The starting design was a 63-residue minibinder with two helices, modelled against a polyketide cyclase/dehydrase/lipid transport protein from Cellulomonas.

Target sequence: MSVVERRMACSADAVLRVLRDGWLYPTWVVGASRVRAVSDDWPEPGSRISHSVGLWPFTIDDDSVSLAWFPEHGIELQARGWPAGEARVRVSVVADGPGCVVRITEDAVRGPGTWVPRPIRSAALHVRNVESLRRLEWLAARREP

Starting binder: MKFDFSGYSIEKLEHLIVVLEHQITQLERQARENGMDLEWEIRLFKSGLRQARETLAEKRAAQ

The two are predicted to dock like this:
């Protein structure tokens, strides 16, 4: 399991607006590639983002699914990605004055990624999620009113 | 760091190696594209990969 936290100068609402827009998913989620479709009701529970991973013609189509949406606090989702399989991801957003603190919690839950020894798996998730939060802040800051 | 892959089947080791190779490629890309210093992480992953390959070779030779 990996927990990464970032204090952001942008408001919690700015971050939540980015999370709410499924078409921005590949822009901040490291490892996501082309988004082909976003459910009309994203990010409601059960809604999904359809994306592709790999290089044409060797691409694999897969879905990431929202498991829970908290309009003022964040999202929990099940992410899919070749070759590692499935991971459970929670993104929480807590207001802190004019800014916020955003936390990603992630662990592999299914597939070959669960076979990676914990020290290596934790390092992989940590590196990826540090960068994902940096991208998330960059997107949110550009959407601050 | 030492890892114990002795309990992994040949098939599981083959799949694990694919995952580790992919993860190393992604780390190298992130370091290059984002100017990040990931030397320790890449060394850790390469060590895991080398040890998994060694264990796989040992298991194949014992068959």
């Amino acid at each position: 399991m990996s927990v990464v936290e970032r204090r952001m100068a942008c408001s919690a609402d700015a971050v939540l607006r980015v999370l709410r827009d499924g078409w921005l998913y590949p822009t901040w989620v490291v490892g996501a590639s082309r988004v082909r479709a976003v459910s009309d009701d994203w990010p409601e529970p059960g809604s999904r983002i359809s994306h592709s991973v790999g290089l044409w013609p060797f691409t694999i189509d897969d879905d990431s699914v929202s498991l829970a949406w908290f309009p003022e606090h964040g999202i929990e989702l099940q992410a899919r990605g070749w070759p590692a399989g499935e991971a459970r991801v929670r993104v929480s957003v807590v207001a802190d004055g004019p800014g916020c603190v955003v936390r990603i919690t992630e662990d592999a839950v299914r597939g070959p990624g669960t076979w990676v020894p914990r020290p290596i798996r934790s390092a992989a998730l940590h590196v990826r999620n540090v960068e994902s939060l940096r991208r998330l802040e960059w997107l949110a800051a550009r959407r601050e009113p | 760091m030492k890892f114990d892959f002795s309990g992994y089947s040949i098939e599981k080791l083959e799949h694990l190696i694919v995952v580790l190779e992919h993860q190393i490629t992604q780390l190298e890309r992130q370091a290059r594209e984002n100017g990040m210093d990931l030397e320790w992480e890449i060394r850790l992953f390469k060590s895991g990969l080398r040890q998994a390959r060694e264990t796989l070779a040992e298991k194949r030779a014992a068959q």

The binder's N-terminal loop laid M1, F3 and F5 against target P117, P119 and I120, while its Y8, K12 and H15 gathered around target W115. Helix 1 ran past target V116, P112, W82 and P83 toward V127 and E131. Helix 2 covered target I120, A123, A124 and V127, a nonpolar helical face.

All structures and effects here were computed, not measured. Each variant was compared with its parent, the best design up to that point.

## Variant 1: F3->Y

F3->Y gave a predicted loss. In the parent, this loop phenylalanine rested on target P117 and I120. A hydroxyl may be unwelcome on that nonpolar patch, but the variant could not be placed reliably enough to tell.

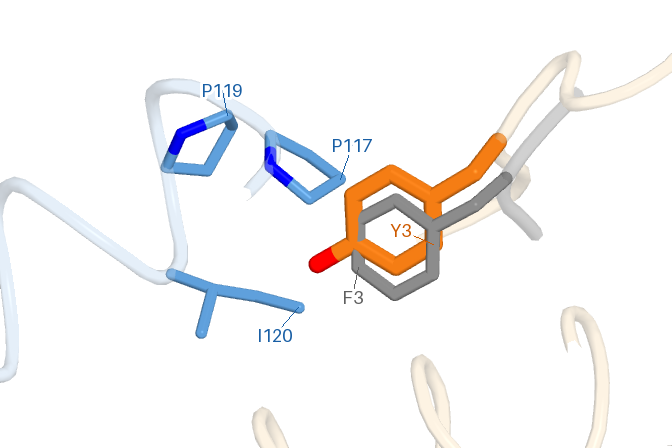
F3->Y near target P117, P119 and I120, with the old side chain gray, the new one orange and target residues blue. Only one of the repeated predictions is pictured each time, with dashes for its possible hydrogen bonds; the text follows the consensus of the predictions, so the two can differ.

## Variant 2: M1->L

Predicted affinity fell with M1->L. The binder's first residue had touched target P119, and the variant's placement was uncertain. Leucine is also hydrophobic, so the flexibility or reach of methionine may have mattered.

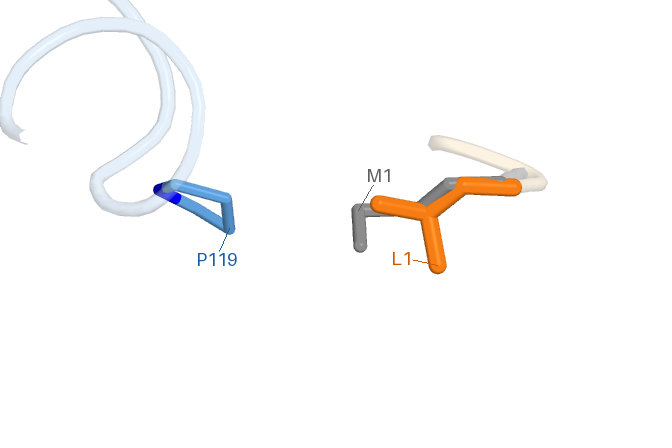
M1->L beside target P119, with the variant overlaid on the parent's pose.

## Variant 3: F3->I

F3->I was predicted to destabilize the complex, and no dependable binding mode emerged. Since both tyrosine and isoleucine fell short, target P117 and I120 seemed to prefer a flat ring without a polar group.

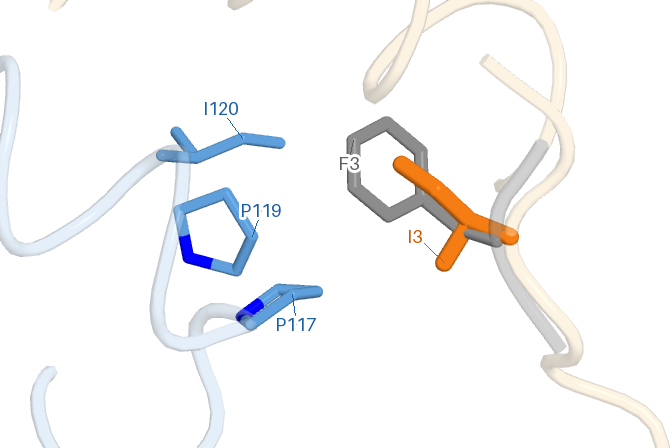
F3->I superimposed on the parent's pose, with target P117, P119 and I120.

## Variant 4: F45->R

The helix 2 mutation F45->R lowered predicted affinity. Phenylalanine had covered target I120, A123 and A124, whose side chains offer a charge nothing to pair with. The new arrangement was uncertain, but burying arginine there would probably be costly.

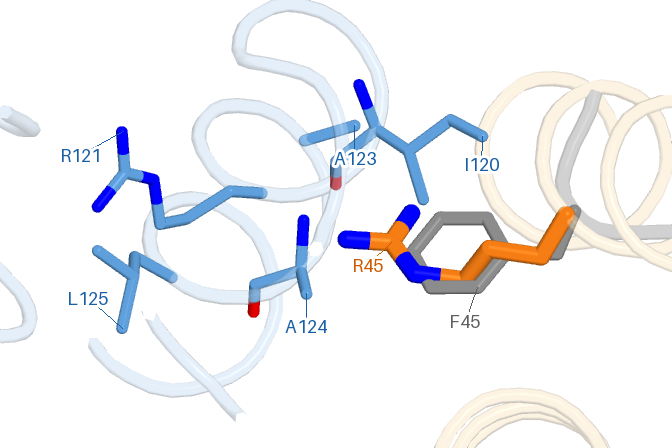
F45->R placed on the parent's pose, near target I120, R121, A123 and A124.

## Variant 5: Q30->L

Q30->L produced a predicted gain. Glutamine on helix 1 had only grazed target V30 and E131, whereas leucine settled against the target's V30. A nonpolar partner likely suited that valine better than an amide did. This variant became the parent.

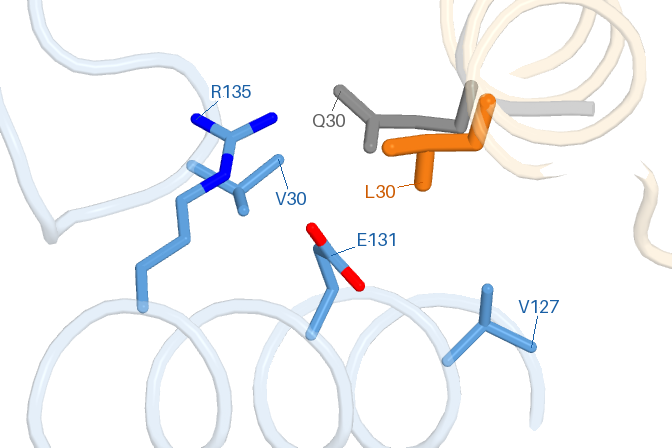
Q30->L among target V30, V127, E131 and R135.

## Variant 6: E41->L

Adding E41->L led to a predicted loss. Glutamate on helix 2 had contacted target V127, and leucine reached A123 and A124 as well. Binder L16, L20 and W40 picked up target W115, V116 and A123, respectively, while binder H15, V19 and F45 lost target P112, A84 and A123. The pattern suggested a shift across the interface that may have outweighed a better local match. The parent kept E41.

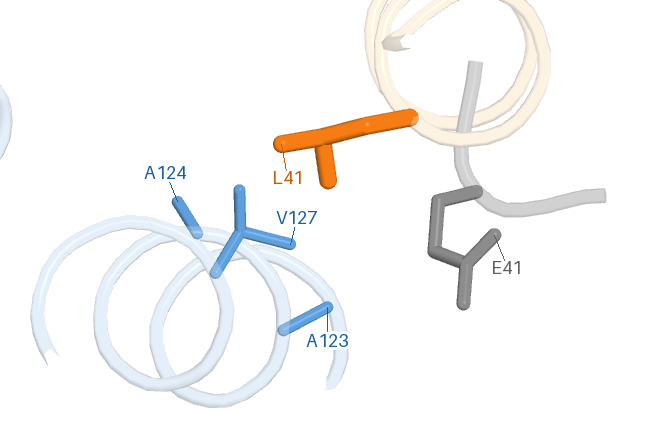
E41->L facing target A123, A124 and V127.

## Variant 7: K12->Y

Predicted affinity fell sharply with K12->Y. The helix 1 lysine had lain against target W115, as a long, flexible side chain readily can. A rigid ring may have crowded a site already shared with binder Y8 and H15, although the model was too uncertain to show it.

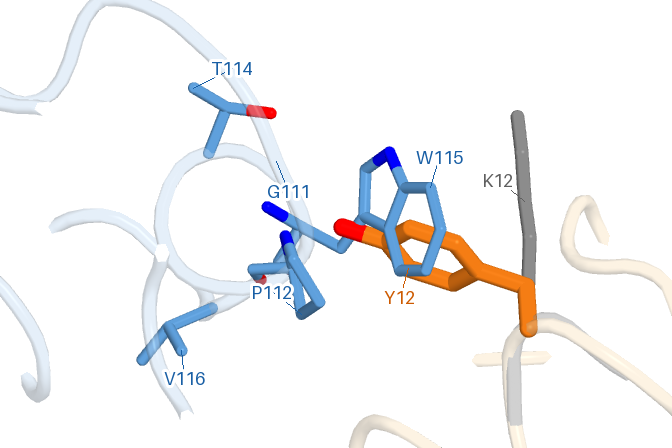
K12->Y overlaid on the parent's pose, near target P112, W115 and V116.

## Variant 8: Q23->H

Q23->H caused a large predicted loss. This helix 1 glutamine had made only glancing contact with target V116, I120 and A124, so its lost contacts hardly explained the size of the effect. The variant had no reliable placement, and a poorly fitting ring was only one possible cause.

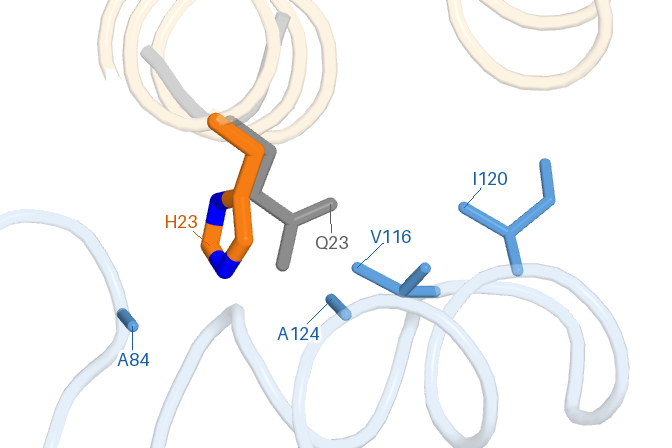
Q23->H with target A84, V116, I120 and A124.

## Variant 9: Q23->I

Q23->I was predicted to destabilize the complex severely, and the binder's position was again unresolved. Nonpolar neighbours on the target did not make this a site for just any hydrophobic residue. Isoleucine branches close to the backbone and may have been the wrong shape.

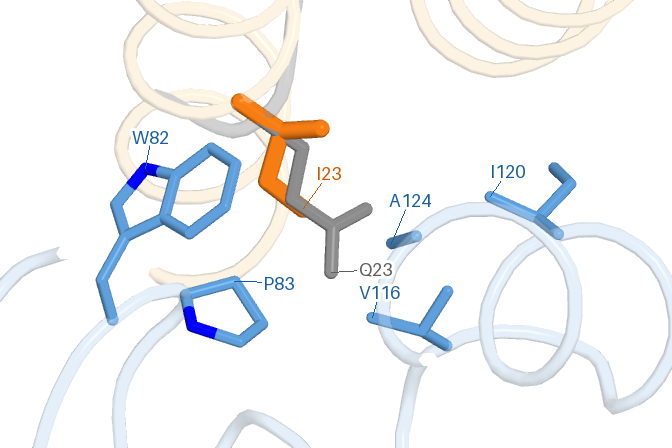
Q23->I with target W82, P83, V116, I120 and A124.

## Variant 10: L44->V

A large predicted loss followed L44->V. Leucine on helix 2 had leaned on target I120, and the variant yielded no trustworthy contacts. Valine is shorter and less favourable in helices, so it may have cost both reach and helix stability.

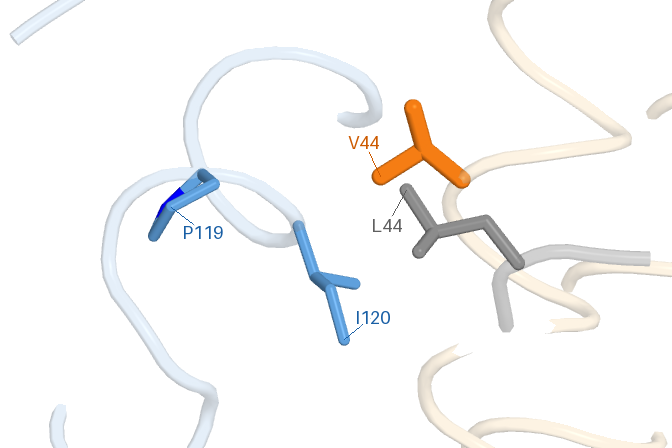
L44->V beside target P119 and I120.

## Variant 11: K12->R

K12->R reduced predicted affinity. Arginine retained the positive charge and the contact with target W115, while binder F45 lost touch with target A123. Those contacts did not clearly explain the loss, though it was milder than with tyrosine.

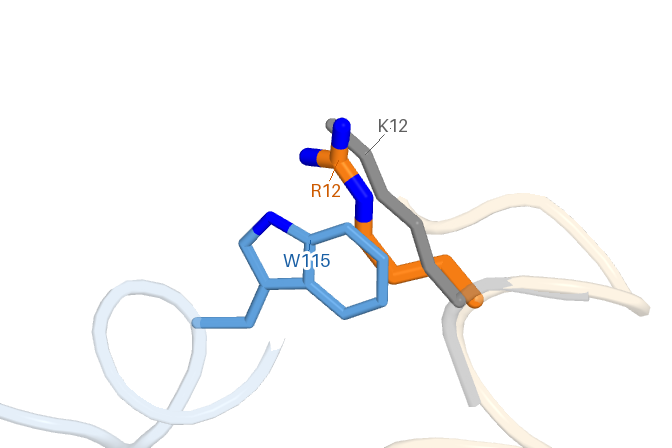
K12->R against target W115.

## Variant 12: Q23->E

Predicted affinity rose with Q23->E. Where glutamine had merely brushed the target, glutamate formed a salt bridge with target R128. The two side chains are nearly the same shape, which pointed to charge as the benefit, something neither histidine nor isoleucine could offer an arginine. Binder F45 again lost target A123, so that contact appeared dispensable. The new parent carried E23 and L30.

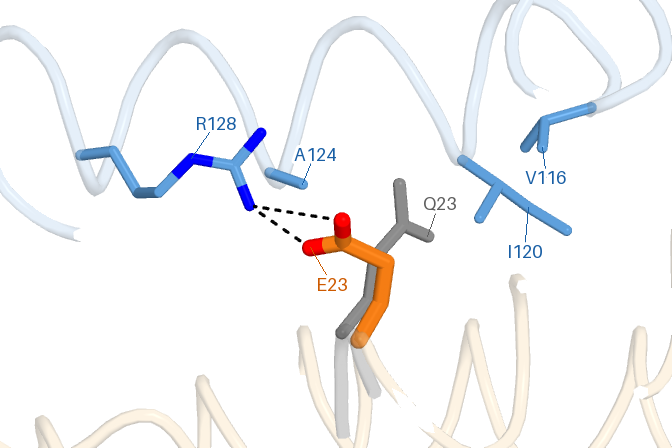
Q23->E with target V116, I120, A124 and R128.

## Variant 13: Y8->M

Y8->M came out as a predicted loss. The loop tyrosine had both touched target W115 and hydrogen-bonded to its backbone. Methionine preserved only the packing, suggesting that the hydrogen bond, and perhaps the ring, helped anchor the binder's loop.

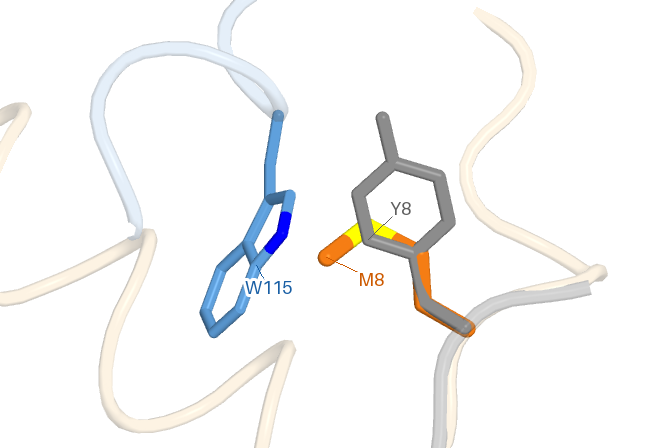
Y8->M next to target W115.

## Variant 14: L30->P

L30->P was predicted to destabilize the complex. Proline gave up leucine's contact with target V30 and found no lasting replacement, although binder F45 regained target A123. Lacking a backbone NH, proline may also have distorted helix 1.

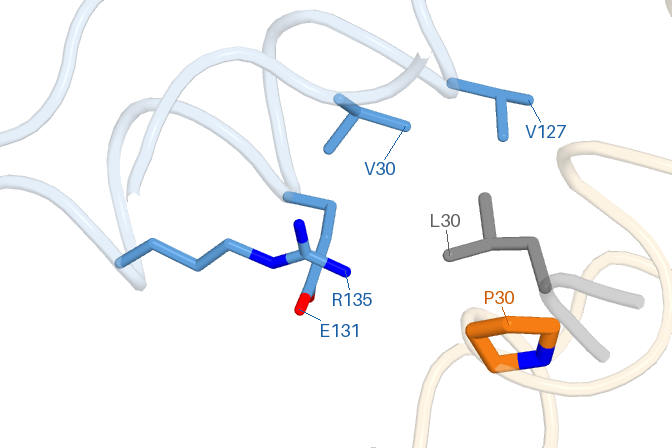
L30->P near target V30, V127, E131 and R135.

## Variant 15: E23->A

With E23->A, predicted affinity dropped. The salt bridge to target R128 disappeared, and alanine made no consistent contact with the target. This supported the idea that the position needed a negative charge with enough reach.

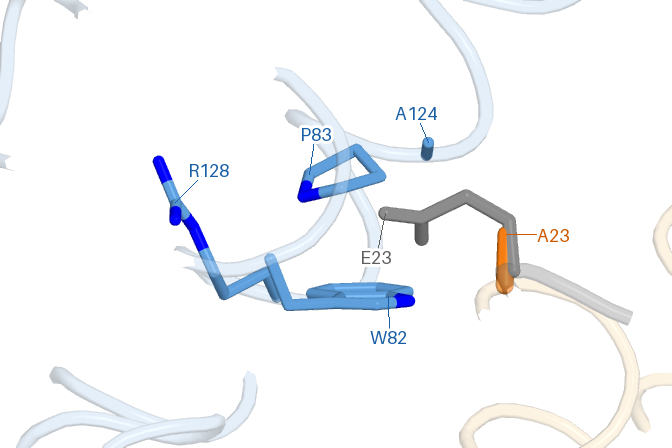
E23->A with target W82, P83, A124 and R128.

## Variant 16: L30->M

L30->M resulted in a predicted loss. Methionine kept the contact with target V30 and extended to V127, R128 and E131, so the contacts alone did not account for the outcome. Leucine's more compact, less flexible side chain may simply have fitted better.

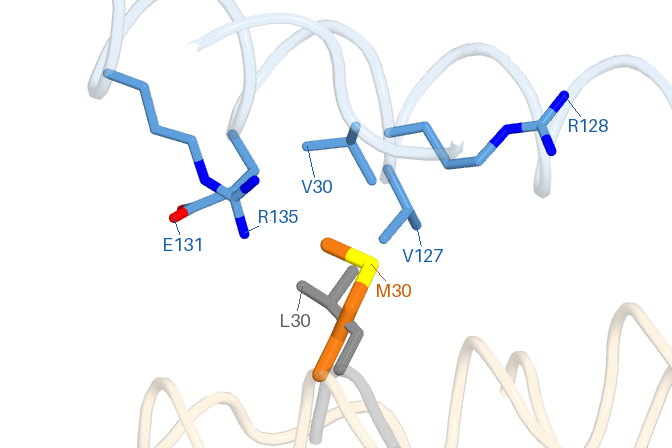
L30->M among target V30, V127, R128, E131 and R135.

## Variant 17: E41->L

On the parent carrying E23 and L30, E41->L gave a large predicted gain and was kept. Leucine again added target A123 and A124 to glutamate's contact with V127, removing a charge from a nonpolar face. Binder N34 gained packing against target E131, and binder W40 against target A123, with no contacts lost elsewhere.

This parent differed from that of variant 6 only by Q23->E. The salt bridge plausibly held the binder in register, letting leucine improve the packing without disturbing the rest of the interface.

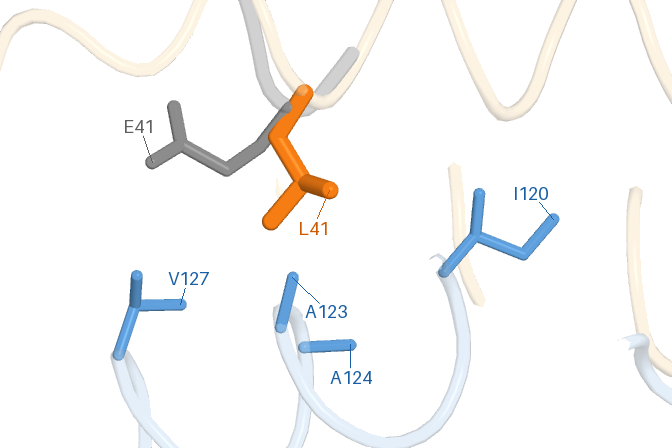
E41->L facing target I120, A123, A124 and V127.

## The best design and what the target favors

The best design combined Q23->E, Q30->L and E41->L. Its interface was confidently modelled, with a large predicted gain over the start.

Final binder: MKFDFSGYSIEKLEHLIVVLEHEITQLERLARENGMDLEWLIRLFKSGLRQARETLAEKRAAQ

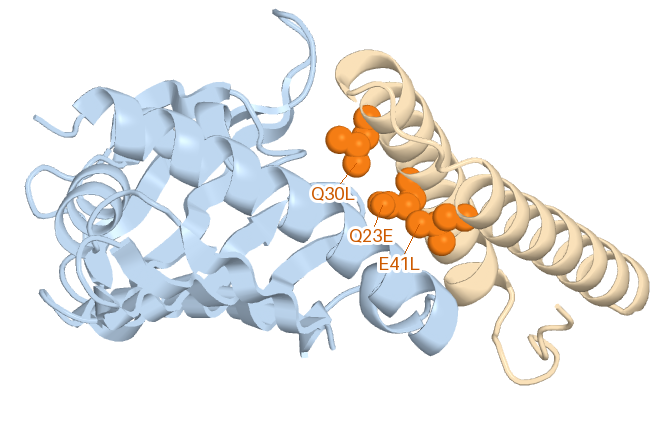
The final complex, with the target pale blue, the binder pale orange and the side chains changed by Q23->E, Q30->L and E41->L as orange spheres.

The predictions favored broad nonpolar coverage with a few well-placed polar anchors. On binder helix 1, that meant glutamate at 23 for target R128 and leucine at 30 for target V30. On helix 2, L41, L44 and F45 covered the target face from I120 to V127, though L41 helped only alongside E23. Target W115 was best served by binder Y8, with its hydrogen bond to the target backbone, and by K12. Target P117 and I120 favored the plain aromatic ring of binder F3.

The predictions argued against arginine at binder position 45, a shortened side chain at 44, tyrosine or arginine at 12, proline at 30, and histidine, isoleucine or alanine at 23. Even conservative swaps such as M1->L and L30->M carried predicted losses, so similar chemistry or a wider contact patch was no guarantee of a better fit.